# Antibody substitutions against a bacterial helix-turn-helix protein

The target, a bacterial DNA-binding helix-turn-helix protein: MSNNEYLDFDDYFNDETKVSKEDKAIIELETLLIGKMIEIREKKGLTQRELAELTGMKQPAIARLEKLQTIPHLTTLIKFLTPLGYKLSIVPIEN

The starting antibody Fv: VH: QITLKESGPTLVKPTQTLTLTCTFSGFSLSRYGVFISWIRQPPGKALEWLALINSSGTKINNPSLKSRLTVTKDTSKNQVVLTMTNMDPVDTATYYCARIVPRFGYAYWGQGTLVTVSS VL: DIQMTQSPSSLSTSVGDRVTITCRASQGIERLLAWYQQKPGKAPKLLIYEASKLLSGVASRFSGSGSGTDFTFTISSLQPEDVATYFCQQLWSDPETFGQGTKLEIK

Binder residues are labelled VH or VL, and unlabelled residues belong to the target. Numbering is sequential along each chain.

The site is mostly helical. It combines hydrophobic side chains such as Phe9, Ile27, Ile38 and Leu68 with acidic Asp10 and Glu42, basic Arg64 and Lys67, and polar Gln69. All structures and outcomes here are computed, and none has been confirmed by experiment.

## VH G26K + VH S56W

Problem: VH Gly26 has no stable target contact, and VH Ser56 in CDR-H2 hydrogen-bonds to Glu42. Is G26K + S56W predicted to improve on the start?

Solution: Yes, and this candidate becomes the running best. The pose shifts, with VH Trp56 lying against Gly35, Ile38 and Glu39, while VH Lys26 only grazes Asp11. A helical glycine probably leaves room for the broad ring, though neither substitution is tested alone.

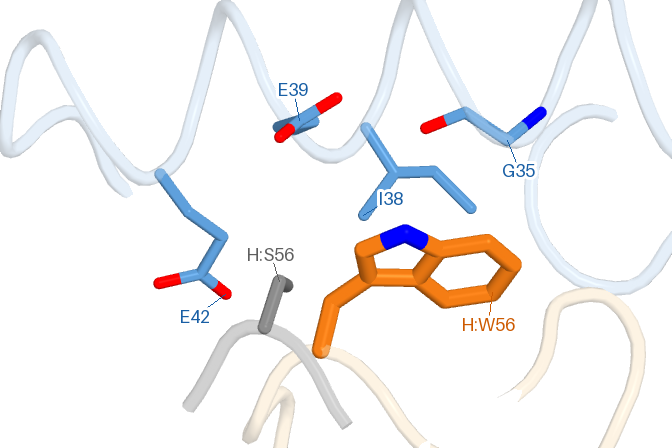
VH S56W with the old side chain in gray, the new in orange, and target Gly35, Ile38, Glu39 and Glu42 in blue. Only one of the repeated predictions is pictured each time, with dashes for its possible hydrogen bonds; a bond that most other predictions lack is treated as absent in the text.

## VH S28R

Problem: VH Ser28 in CDR-H1 makes no lasting target contact. Does S28R reduce predicted binding?

Solution: No, it holds, and the running best stays. Arginine finds no steady partner either, which likely explains the tie.

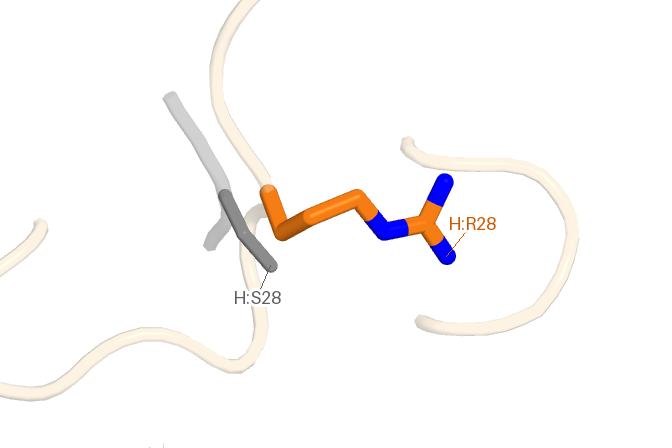
VH S28R, with no target residue near enough to draw.

## VH I100L

Problem: VH Ile100 in CDR-H3 just brushes Gln69. Is any binding penalty predicted from I100L?

Solution: None; it is a bonus, and the substitution is carried forward. Leucine lightly touches Lys67 and Gln69, while VH Arg103 regains packing and a backbone hydrogen bond with Gln69. Moving the side-chain branch away from the backbone may help the loop settle.

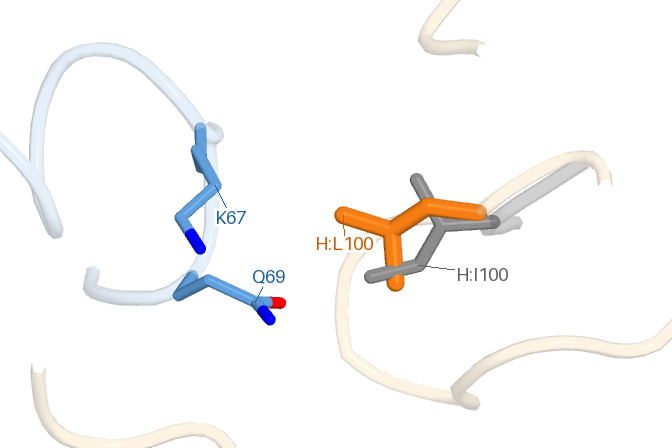
VH I100L near Lys67 and Gln69, with the old binder laid onto the new pose.

## VH L100D + VH P102V

Problem: In CDR-H3, VH Leu100 skims Lys67 and Gln69, and VH Pro102 rests on Leu68. Is the binder improved by L100D + P102V?

Solution: It appears not; predicted binding is far worse, and the pair is dropped. No reliable pose emerges. Burying a charge or losing proline's rigidity could each be responsible.

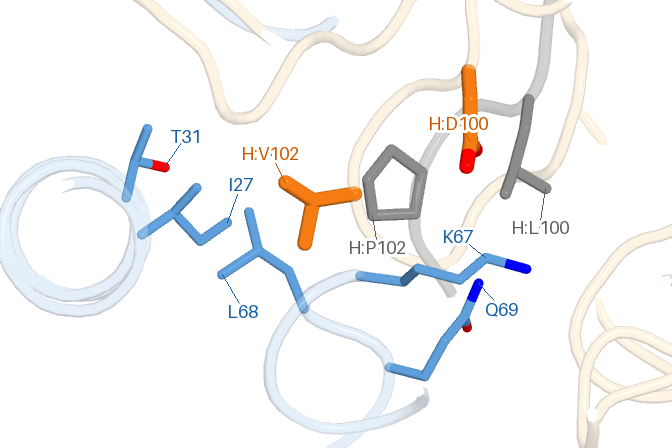
VH L100D + VH P102V with Ile27, Thr31, Lys67, Leu68 and Gln69.

## VH Y108L

Problem: VH Tyr108 in CDR-H3 packs against Phe9. Evaluate Y108L: is the predicted binder better, worse or equivalent?

Solution: Far better, making it the running best. Leucine keeps the Phe9 contact in a shifted pose, where VH Thr3 meets Asp8 and VH Leu100 presses against Lys67 and Gln69, although VH Arg103 lets go of Gln69. The smaller side chain may allow a closer overall fit.

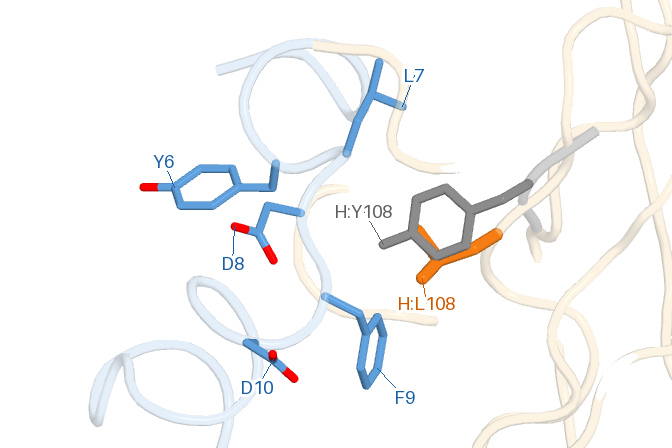
VH Y108L with Tyr6, Leu7, Asp8, Phe9 and Asp10.

## VH R31K

Problem: VH Arg31 in CDR-H1 forms a salt bridge with Asp10. Is R31K predicted to improve on the running best?

Solution: No, it is roughly equal and is not kept. Lysine preserves the bridge, suggesting that either positive side chain serves.

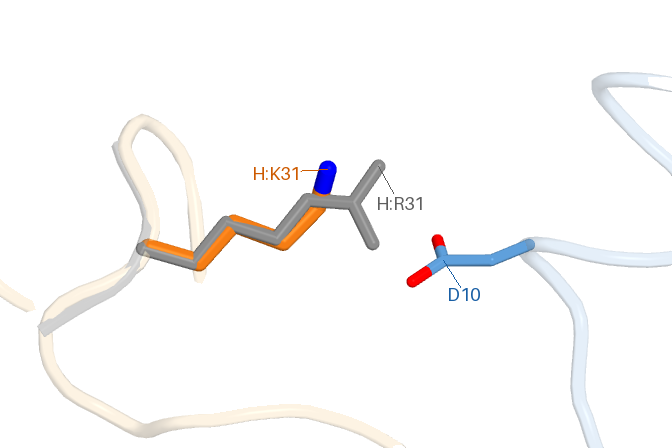
VH R31K with Asp10.

## VH L100V + VL S93I

Problem: VH Leu100 lies against Lys67 and Gln69, and VL Ser93 in CDR-L3 grazes Pro60. Does L100V + S93I reduce predicted binding?

Solution: Yes, greatly, so the running best stands. VL Ile93 packs against Pro60, but VH Val100 only brushes Gln69, and VH Thr58 loses its hydrogen bond to Arg41. Valine may be too short, though the two effects cannot be separated.

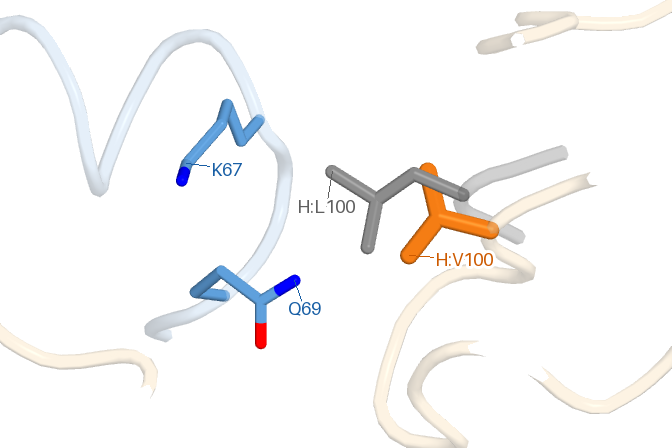
VH L100V with Lys67 and Gln69.

## VL E50R

Problem: VL Glu50 in CDR-L2 hardly reaches Gln69. Is any binding penalty expected from E50R?

Solution: None, and no bonus either, so glutamate stays. Arginine makes the same faint contact, suggesting that charge matters little here.

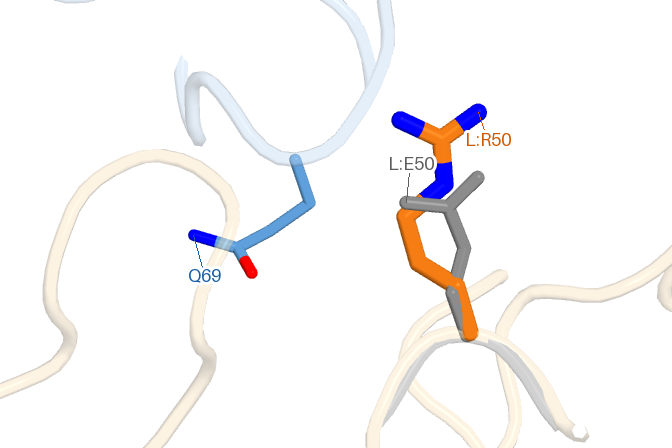
VL E50R with Gln69.

## VH L108I

Problem: VH Leu108 rests on Phe9. Is the binder improved by L108I?

Solution: It appears not; predicted binding is about the same, and leucine stays. Isoleucine also meets Phe9, whose ring seems to accept either aliphatic shape.

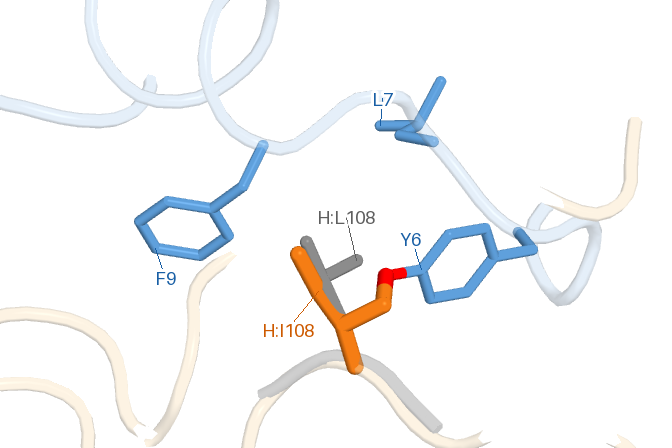
VH L108I with Tyr6, Leu7 and Phe9.

## VH F35V

Problem: VH Phe35 in CDR-H1 contacts Glu66, Lys67 and Leu68. Evaluate F35V: is predicted binding better, worse or equivalent?

Solution: Equivalent, leaving the running best in place. Valine makes no steady contact, and VL Leu32 loses Gln69. The contacts do not explain why these losses cost so little.

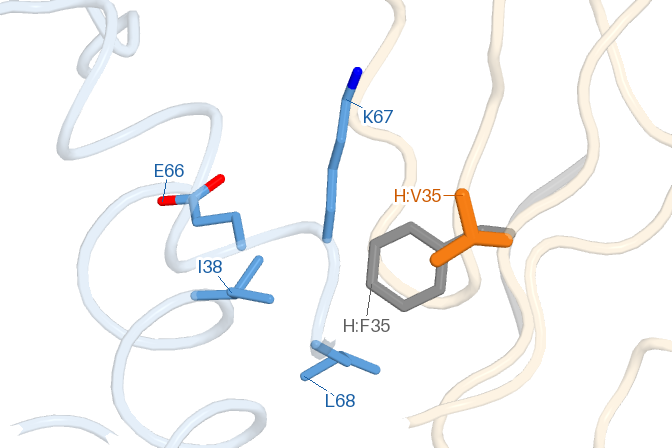
VH F35V with Ile38, Glu66, Lys67 and Leu68.

## VH G105P

Problem: The backbone of VH Gly105 in CDR-H3 hydrogen-bonds to Gln69. Is G105P a predicted improvement?

Solution: No, it is roughly equal, and glycine stays. Proline merely skims Gln69, and some packing disappears, including that of VH Leu108 against Phe9. A stiffer loop might offset the losses.

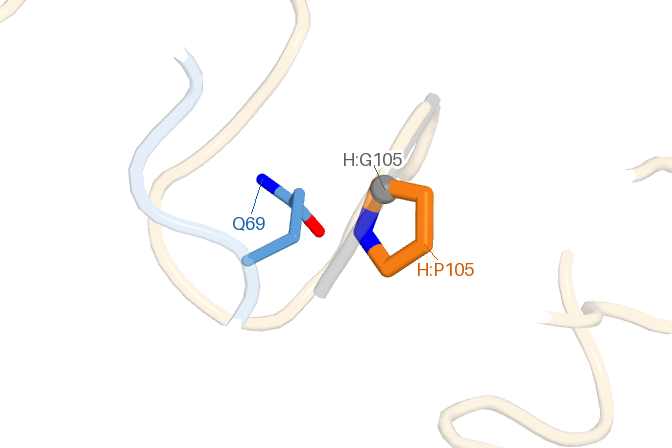
VH G105P with Gln69.

## VH R99V

Problem: VH Arg99 in CDR-H3 has only marginal contact with Asp10. Does R99V reduce predicted binding?

Solution: Yes, sharply, and it is dropped. Valine reaches Tyr12, but the pose shifts and VH Phe104 and VH Ala107 leave Phe9. Arginine may support the loop's shape or complement the nearby negative charge.

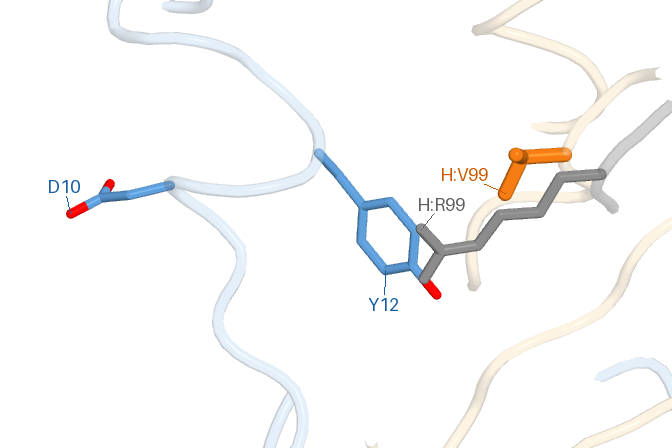
VH R99V with Asp10 and Tyr12.

## VL S93D

Problem: VL Ser93 lightly touches Pro60. Is any binding penalty predicted from S93D?

Solution: None, nor any bonus, so serine stays. Aspartate gains a salt bridge to Arg64, but the cost of shedding water may cancel its benefit.

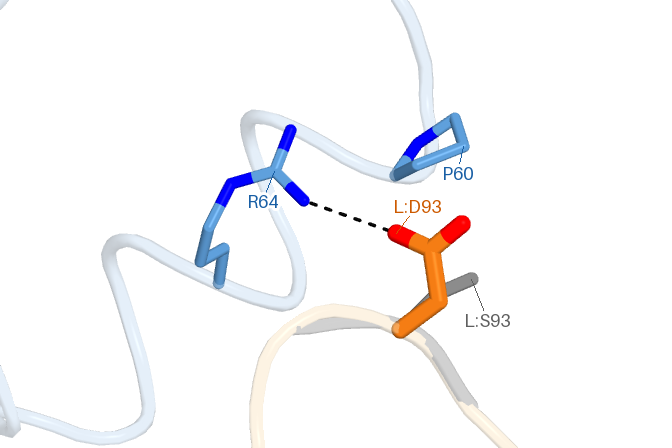
VL S93D with Pro60 and Arg64.

## VH Y32F + VH L100I

Problem: VH Tyr32 in CDR-H1 covers Thr31, Leu32 and Gly35 and hydrogen-bonds to the Lys36 backbone. VH Leu100 contacts Lys67 and Gln69. Is the binder improved by Y32F + L100I?

Solution: It appears not; predicted binding is much worse, and neither is kept. VH Phe32 loses Gly35 and the hydrogen bond, while VH Ile100 only grazes Gln69. The missing hydroxyl may contribute, and isoleucine already ranks below leucine at VH position 100.

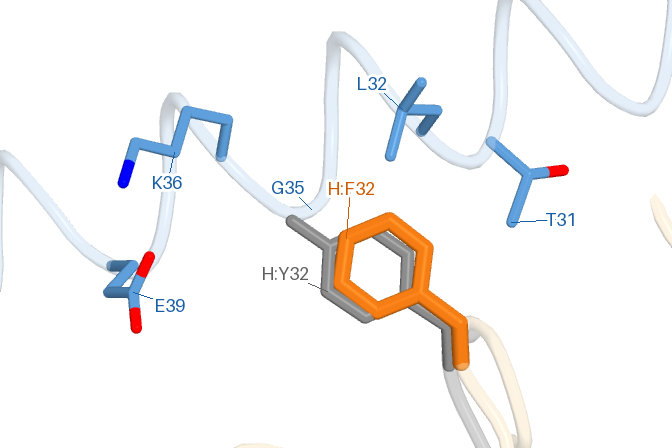
VH Y32F with Thr31, Leu32, Gly35, Lys36 and Glu39.

## VH F104M

Problem: VH Phe104 in CDR-H3 packs against Phe9 and Ile27. Evaluate F104M: is the predicted binder better, worse or equivalent?

Solution: Worse, so phenylalanine stays. Methionine contacts Phe13 instead, VH Ala107 leaves Phe9, and VL Leu55 and VL Ser56 lose interactions with Tyr12. A rigid ring probably fills this hydrophobic patch better than a flexible chain.

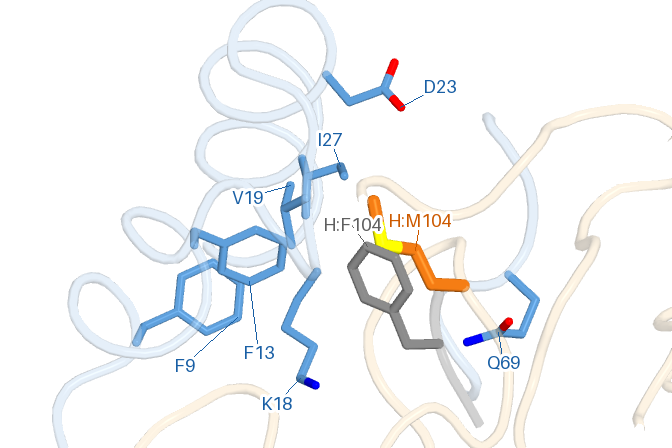
VH F104M with Phe9, Phe13, Lys18, Val19, Asp23, Ile27 and Gln69.

## VH V101Y + VL S93R

Problem: VH Val101 in CDR-H3 touches Phe9 and makes a backbone hydrogen bond to Gln69, while VL Ser93 brushes Pro60. Is V101Y + S93R predicted to beat the running best?

Solution: No, it is a step backward and is dropped. VH Tyr101 keeps Phe9 but trades the Gln69 bond for one to Asp10, and VL Arg93 rests on Pro60. The larger ring may pull the loop off Gln69, though either substitution could be responsible.

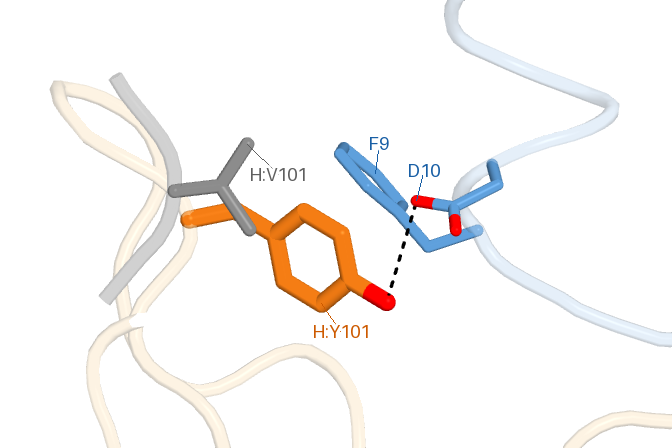
VH V101Y with Phe9 and Asp10.

## VH L100W + VL W92E

Problem: VH Leu100 sits against Lys67 and Gln69. VL Trp92 in CDR-L3 holds Arg64 through packing and a backbone hydrogen bond. Does L100W + W92E reduce predicted binding?

Solution: Yes, severely, and the pair is dropped. The pose is too uncertain to read contacts. Crowding at VH position 100 and loss of the VL ring are both plausible causes.

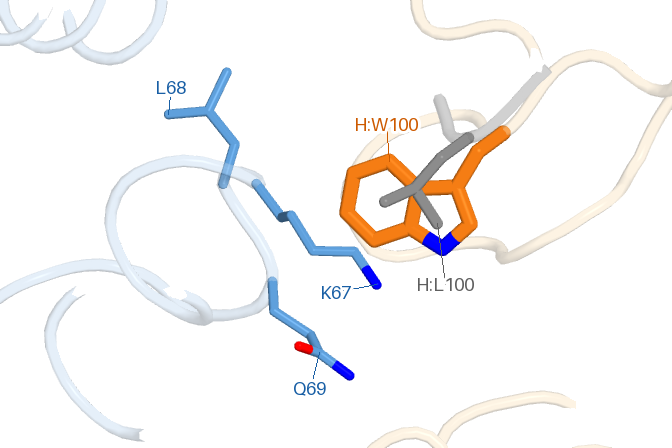
VH L100W with Lys67, Leu68 and Gln69.

## The final design

The overall best carries VH G26K + S56W + I100L + Y108L. It is predicted to bind far better than the start, with a confidently modelled interface.

Its sequence: VH: QITLKESGPTLVKPTQTLTLTCTFSKFSLSRYGVFISWIRQPPGKALEWLALINSWGTKINNPSLKSRLTVTKDTSKNQVVLTMTNMDPVDTATYYCARLVPRFGYALWGQGTLVTVSS VL: DIQMTQSPSSLSTSVGDRVTITCRASQGIERLLAWYQQKPGKAPKLLIYEASKLLSGVASRFSGSGSGTDFTFTISSLQPEDVATYFCQQLWSDPETFGQGTKLEIK

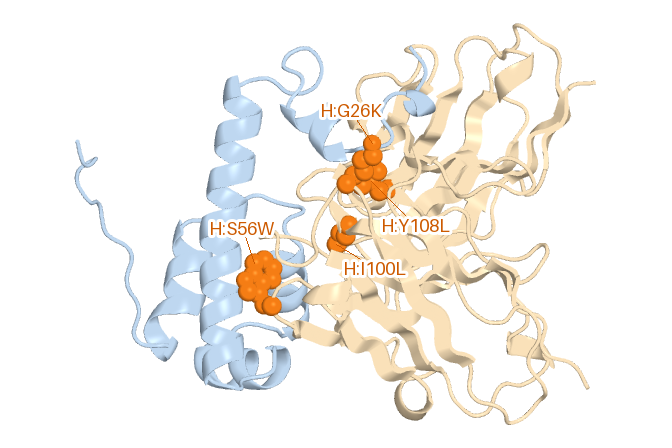
The final complex, with the target pale blue, the binder pale orange and side chains that differ from the start as orange spheres.

## What this target wants

The predictions favor a largely hydrophobic CDR-H3: leucine at VH 100 against Lys67 and Gln69, phenylalanine at VH 104 against Phe9 and Ile27, and leucine or isoleucine at VH 108 against Phe9. They also favor keeping VH Arg99 despite its slight direct contact.

Paired substitutions give less certain support for VH Trp56 and VH Tyr32 beside Gly35, and for VH Val101, VH Pro102 and VL Trp92. Arginine or lysine at VH 31 pairs with Asp10, while VL Asp94 and VL Glu96 form salt bridges with Lys67 but are never varied.

The predictions argue against valine at VH 99, methionine at VH 104, tyrosine at VH 108 and isoleucine at VH 100. Candidates with aspartate, valine or tryptophan at VH 100 also fare badly, though each carries a second substitution. Changing the charge at VH 28, VL 50 or VL 93 brings no predicted gain.